Scientist: This site on D-sedoheptulose-7-phosphate isomerase from Nocardiopsaceae mixes greasy helical surface with charged side chains and loops that expose their backbone. How does a 64-residue minibinder satisfy all of that?

The target sequence is: MNGSAPHEPGASRDIGPAATYLADLTNAIARIDVAALERFVVTVVEALTERRGIFVAGNGGSATAASHIASDWAAATNMLGGPVNVHCLSDNTARLTSLANDTSFEEVFSRQVEAMGRPGDLLVLLSVSGQSPNLVRAVKSARALDIGVLALVGYPGALANLCDTWIELGEGDYGLAEDLHIAVNHMVVRAMQGGVPQVYRPDEATPNRWAKRRDTDGKRGVS

The starting binder is: MSFFLEALRDPIFRALWKVPRRLFRIVKKGGTARQREILRGHERRLRKFFPSEEDFREFLRFYR

Backbone model:
Amino acid sequence: MNGSAPHEPGASRDIGPAATYLADLTNAIARIDVAALERFVVTVVEALTERRGIFVAGNGGSATAASHIASDWAAATNMLGGPVNVHCLSDNTARLTSLANDTSFEEVFSRQVEAMGRPGDLLVLLSVSGQSPNLVRAVKSARALDIGVLALVGYPGALANLCDTWIELGEGDYGLAEDLHIAVNHMVVRAMQGGVPQVYRPDEATPNRWAKRRDTDGKRGVS
Amino acid sequence: MSFFLEALRDPIFRALWKVPRRLFRIVKKGGTARQREILRGHERRLRKFFPSEEDFREFLRFYR
Repeated sequence: MNGSAPHEPGASRDIGPAATYLADLTNAIARIDVAALERFVVTVVEALTERRGIFVAGNGGSATAASHIASDWAAATNMLGGPVNVHCLSDNTARLTSLANDTSFEEVFSRQVEAMGRPGDLLVLLSVSGQSPNLVRAVKSARALDIGVLALVGYPGALANLCDTWIELGEGDYGLAEDLHIAVNHMVVRAMQGGVPQVYRPDEATPNRWAKRRDTDGKRGVS
Repeated sequence: MSFFLEALRDPIFRALWKVPRRLFRIVKKGGTARQREILRGHERRLRKFFPSEEDFREFLRFYR
């Protein structure tokens, strides 16, 4: 798969936009530093298990990824009982816009880290460019507070020089990097689940409510 | 218990073993079927860090 060949088999099928994207994604996956990825995953798992605070931040598509990640990691931790301390720093638009208006957009994440972070917490950053000023500023605040900093980047820019742990995913390609950031999210969830994925099985889980039939006991369409 | 101390030298084992430990405490009190399934999955993964079933069973007695 990861040979140096200039063309993949089935060239006519390989020129479609879907096939092309899948080939690019396959190549990006083949280039991942798996050992670094394992270290990233276990660092997050440890923090979740210890109920340490985790703050996730990114811009644009990475802001929506951060929101998705915070939800997933919180749910994975909740199965262990006790409090859940995973937060996306762009989820409260009132806070985000107030900080941007009253200070600067460069400070929108760092100010939240300063307000909520404690020593031993984690800051997890998602950045394709690896250069975003508001993320760089957040790293500096986190380090001053003894908060660990992890980054998923598409390019090893300024963030790579500042973070405790970072992983390059997608080689600067915004789509590949963002897709792989979400894949890492699911690796953390899978690790919390002991490698046992939750699989939807419609034949066993939920009857089709719109095809409901009345039966002899009056109970139908269990969902 | 020398195999548990040896396993703790592996940073992957060190991070992961506490998850099923916490989950076992919940399952002991009547956890869900999904939690029991996840617990078994964790124990299968942790088993790989021990050279024998007997060594692993000894570890399980330690944390349970």

Colleague: It begins by laying helix 2 across the target's V42, T49 and L80, and helix 3 against the target's M79 and M192 to Q198. All structures and binding outcomes here come from prediction, not measurement.

Scientist: Each step mutates the best binder so far, the incumbent. Is V19L predicted to strengthen or weaken the complex?

Colleague: Neither, so V19 stays. In helix 2, valine touches the target's T49 and L80, and the longer leucine also reaches M79 and M192. The binder's R22 stops packing against T49, however, which may offset the gain.

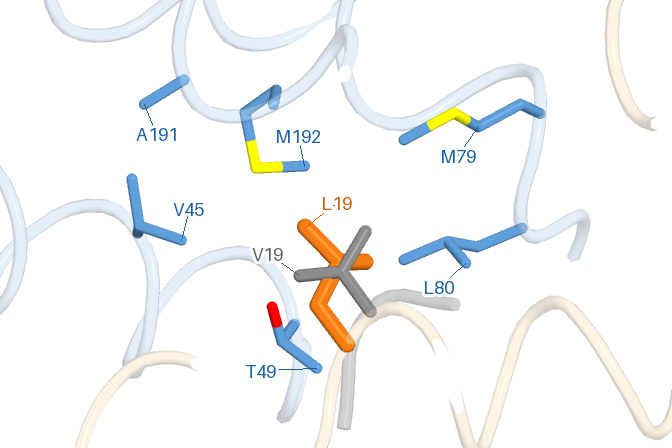
V19L beside the target's T49, M79, L80 and M192, with the old side chain gray, the new one orange and target residues blue. Throughout, dashed lines are the polar contacts of just the one model drawn; the text goes by what most predictions agree on, which may be fewer bonds.

Scientist: Does A15P with P20Y disrupt the modelled association?

Colleague: No, it promotes it, and this becomes the incumbent. A15 rests on the target's V42, while proline's ring covers E46 too. Position 20 has no stable contact either way, though removing a proline there could regularize helix 2. The binder's I12 adds the target's E38 and R39, and its L16 meets V42, while helix 3 loses some packing. Neither mutation can take sole credit.

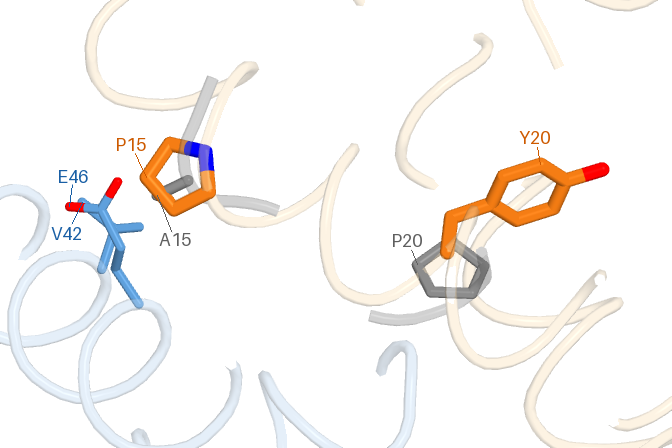
A15P and P20Y, with the target's V42 and E46.

Scientist: Might F3R be expected to bind more poorly?

Colleague: No, binding should be similar, and F3 stays. Neither side chain makes lasting target contact from helix 1, which probably explains why trading a ring for a charge matters so little.

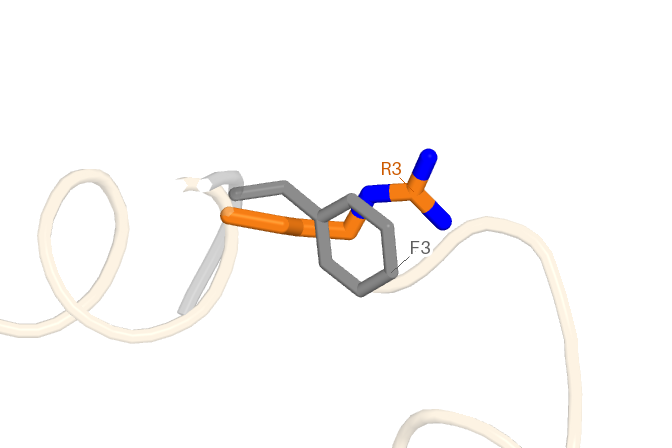
F3R, with no target residue near enough to draw.

Scientist: Suppose I'm considering ordering R34I with Q35M. Is predicted binding better or worse?

Colleague: Far worse, with no reliable placement on the target. In the incumbent's helix 3, R34 hydrogen-bonds to the backbone of the target's V196, and Q35 to that of M79. Neither hydrophobic replacement can make such bonds. This region may prefer polar side chains, but the loss can't be assigned to either mutation.

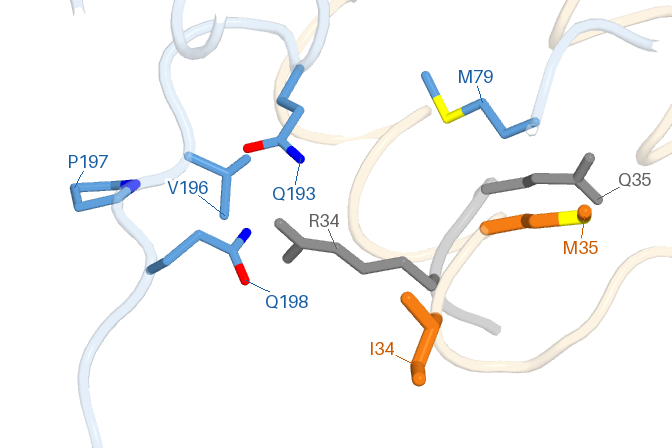
R34I and Q35M near the target's M79, V196 and Q198.

Scientist: Does E37M make the modelled binder stickier?

Colleague: No, about equally sticky, so E37 remains. Both residues lean from helix 3 onto the target's V196. That contact presumably uses the side chain's carbon stem, which glutamate already supplies.

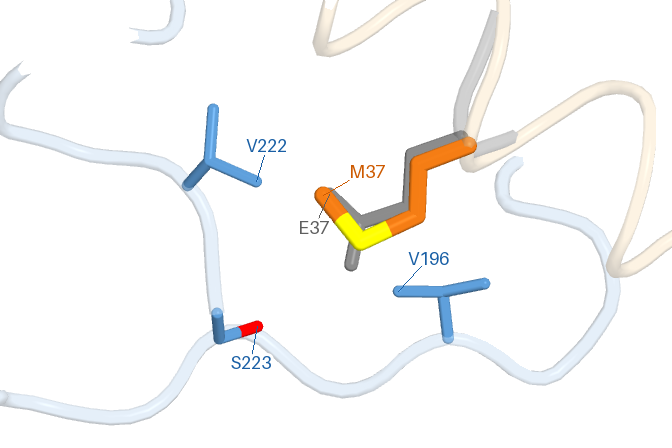
E37M beside the target's V196.

Scientist: Should V19L with R45Q bind more tightly or more loosely than the incumbent?

Colleague: More tightly, by prediction, and both are kept. V19 touches only the target's T49 in this incumbent, whereas leucine spans V45, T49, L80 and M192, a largely hydrophobic hollow. In helix 3, Q45 lies against the target's G194 as R45 did, without the charge. Fuller packing is a plausible cause, but V19L alone was neutral earlier, so R45Q or the changed helix 2 may contribute.

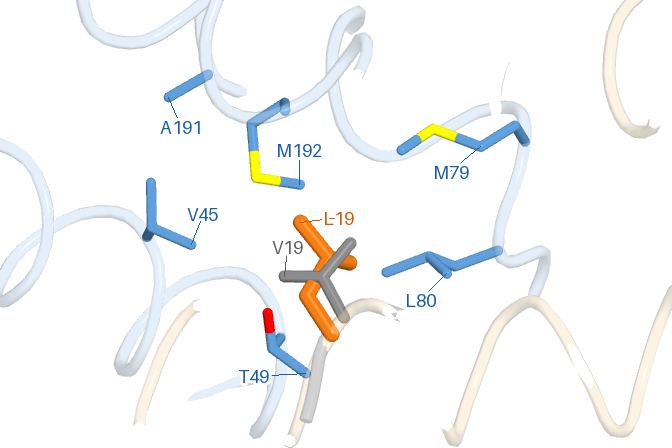
V19L among the target's V45, T49, L80 and M192.

Scientist: Do L19W and I38L together strengthen or weaken the predicted complex?

Colleague: They weaken it, and are dropped. Tryptophan keeps leucine's partners, adds the target's L48, T77 and M79, and hydrogen-bonds to the M192 backbone. In helix 3, L38 retains isoleucine's hold on the target's M79 and Q193 and adds V196. These richer contacts don't explain the decline, though either new shape might fit with strain.

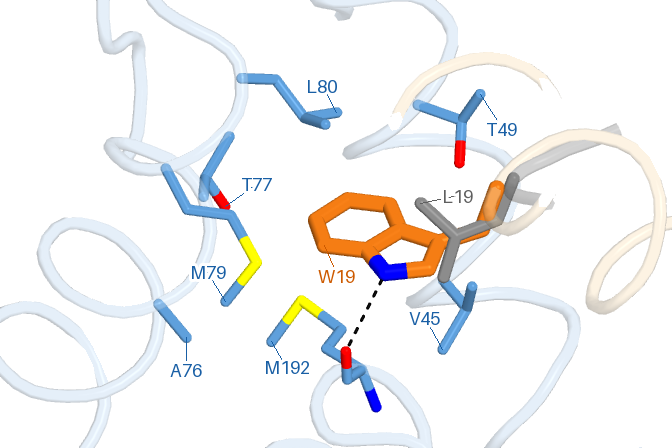
L19W among the target's V45, T49, T77, M79, L80 and M192.

Scientist: Is the association predicted to be disrupted by P11W with Q35G?

Colleague: Yes, severely, leaving no trustworthy arrangement of the complex. The incumbent's P11, in a loop, only grazes the target's V42, and Q35 bonds to the target's M79 backbone. Glycine removes that side chain and tends to loosen helices, while tryptophan replaces a rigid loop residue with a bulky one. Either could be responsible.

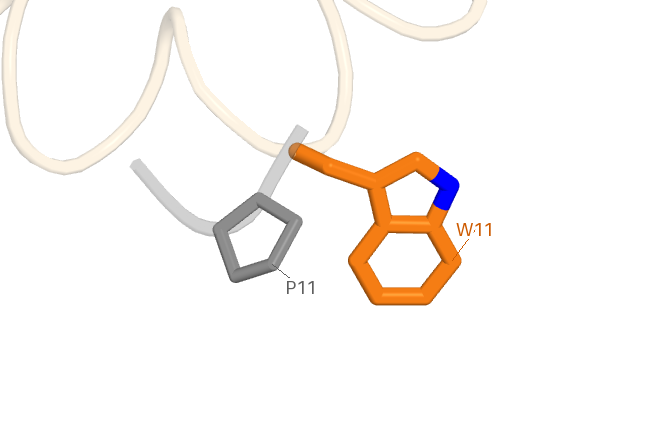
P11W laid onto the earlier design's pose, with no target residue close enough to show.

Scientist: Would you expect poorer binding from L19K with G41R?

Colleague: Yes, much poorer binding is expected, and the binder has no convincing placement. Lysine would put a charge into the target's greasy hollow that L19 fills. G41, in helix 3, just brushes the target's G194 and V196, where arginine might lack room. Both explanations are inferences.

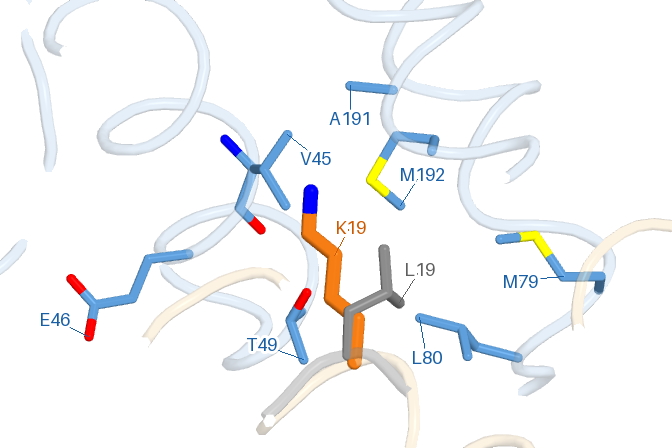
L19K laid onto the earlier design's pose, near the target's V45, T49, L80 and M192.

Scientist: If I ordered Q35E, should it bind better or worse than the incumbent?

Colleague: Better, in the prediction, and it takes over. Glutamate gives up the hydrogen bond to the target's M79 backbone but packs against that residue and forms salt bridges with the target's R214 and R220. The binder's I26 and G30 also engage R214, and its K29 bonds to the target's D217 backbone. The negative charge appears to recruit this arginine-rich loop, and the old hydrogen bond proves dispensable.

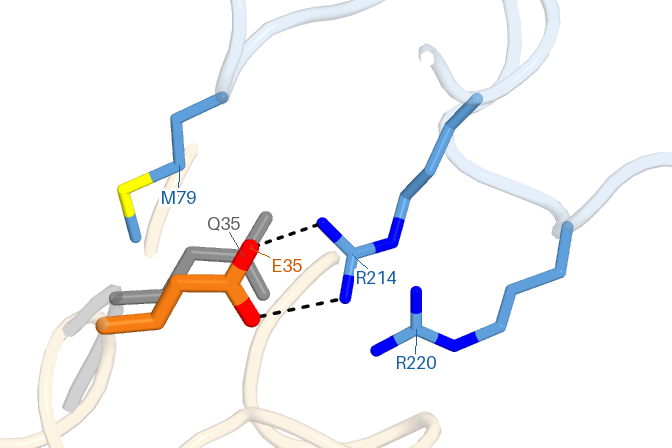
Q35E with the target's M79, R214 and R220, the old binder laid onto the new pose.

Scientist: Are G31D and H42F together predicted to make it stickier?

Colleague: No, less sticky, so neither is kept. In helix 3, H42 packs along the target's M192 to G194 and hydrogen-bonds to the backbone at both ends. Phenylalanine preserves the packing but cannot make those bonds. The binder's loop residue G31 skims the target's R214, whereas aspartate finds no regular partner. The binder also loses its contacts with the target's D217 and P207. Lost hydrogen bonds or a disturbed loop could account for it.

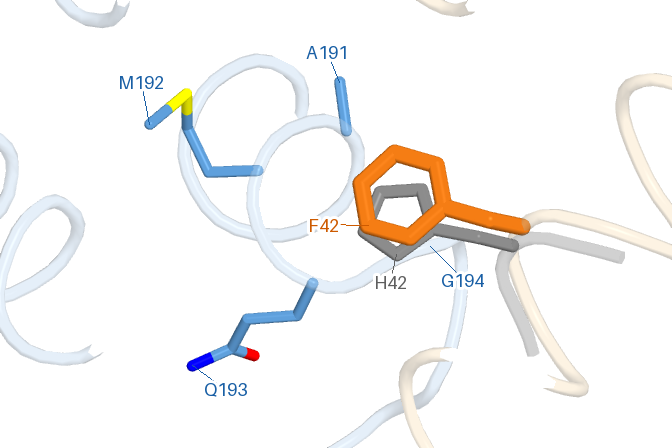
H42F against the target's M192, Q193 and G194.

Scientist: Is the modelled binding tighter or looser with I12Y and R25Y?

Colleague: Looser, and the incumbent stands. Both sit in helix 2. I12 contacts the target's E38, R39 and V42, but tyrosine misses V42, perhaps because a flat ring fits there less well than a compact branched chain. Position 25 stays clear of the target before and after, though an indirect effect is possible.

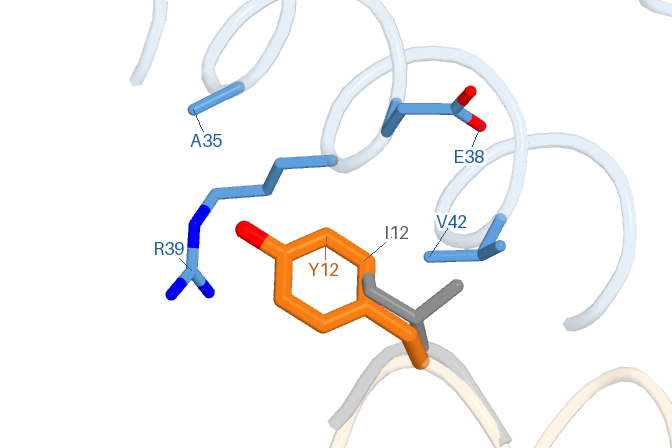
I12Y near the target's E38, R39 and V42.

Scientist: What about L19A with R44G: a stronger predicted complex or a weaker one?

Colleague: Much weaker. Alanine scarcely reaches the target's V45 and T49, leaving L80 and M192 without leucine's packing. Glycine loses R44's faint contact with the target's V196 and may destabilize helix 3. The binder's E35 also loses its salt bridge to the target's R220, among other loop contacts. An underfilled hollow is a likely contributor.

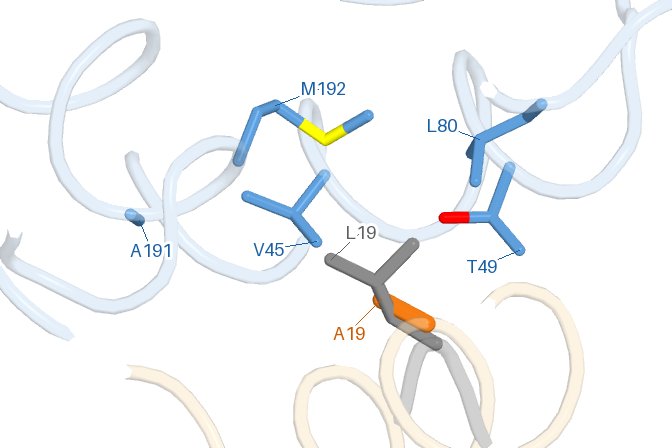
L19A facing the target's V45, T49, L80 and M192.

Scientist: Does I12N with R25A disrupt the association in the model?

Colleague: Yes, it does. Asparagine trades isoleucine's packing for a hydrogen bond to the target's R39, and position 25 still has no stable partner. Farther away, the binder's I26 and G30 shift from the target's R214 to R213. As with tyrosine, position 12 loses the target's V42, suggesting that contact matters, although both variants also remove the binder's R25.

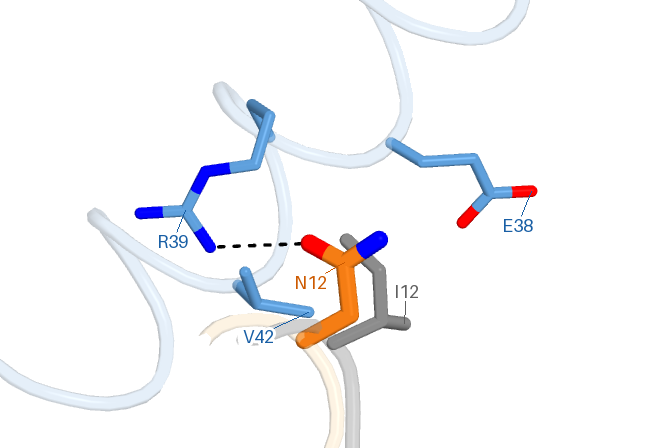
I12N near the target's E38, R39 and V42.

Scientist: Might L19V with E37Y be expected to bind more poorly?

Colleague: Yes, far more poorly. Valine retains only the target's T49, and the binder's L23 loses the target's L80. Tyrosine sits on the target's V196 as glutamate did. The shorter side chain at 19 may underfill the hollow, but valine and leucine were comparable in the starting binder, so tyrosine or the other accumulated mutations may matter too.

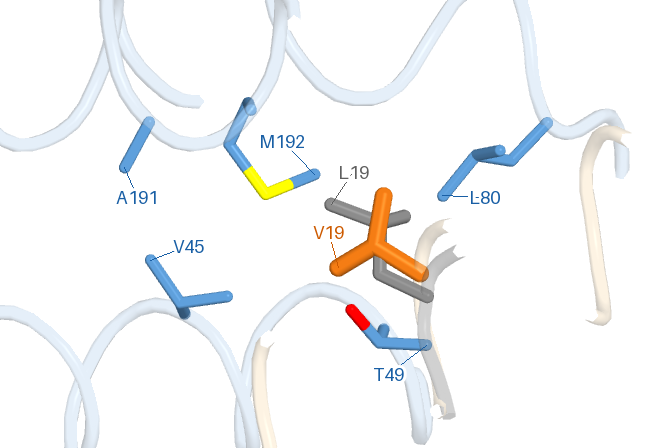
L19V facing the target's V45, T49, L80 and M192.

Scientist: Which design comes out best overall?

Colleague: The one carrying A15P, V19L, P20Y, Q35E and R45Q. It is predicted to bind far better than the start, with a confidently modelled interface.

Its sequence is: MSFFLEALRDPIFRPLWKLYRRLFRIVKKGGTAREREILRGHERQLRKFFPSEEDFREFLRFYR

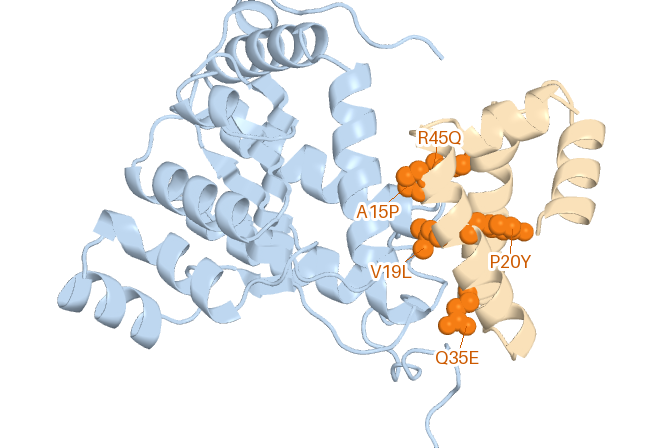
The final complex, with the target pale blue, the binder pale orange and side chains that differ from the start as orange spheres.

Scientist: So what does this target want from a binder?

Colleague: The predictions favor compact nonpolar side chains along binder helix 2: I12, P15 and L16 over the target's V42, and L19 in the hollow lined by V45, T49, L80 and M192. In helix 3 they favor glutamate at 35, facing the target's R214 and R220. The best design also keeps the binder's R34 and H42 for hydrogen bonds to target backbone, and I38 against the target's M79.

The binder's position 3 tolerates arginine and 37 tolerates methionine, without predicted gain. The predictions argue against a small, charged or very bulky residue at 19, tyrosine or asparagine at 12, and stripping the polar groups from 34, 35 or 42. Those cautions all come from paired mutations, so the case for E35, tested alone, is the firmest.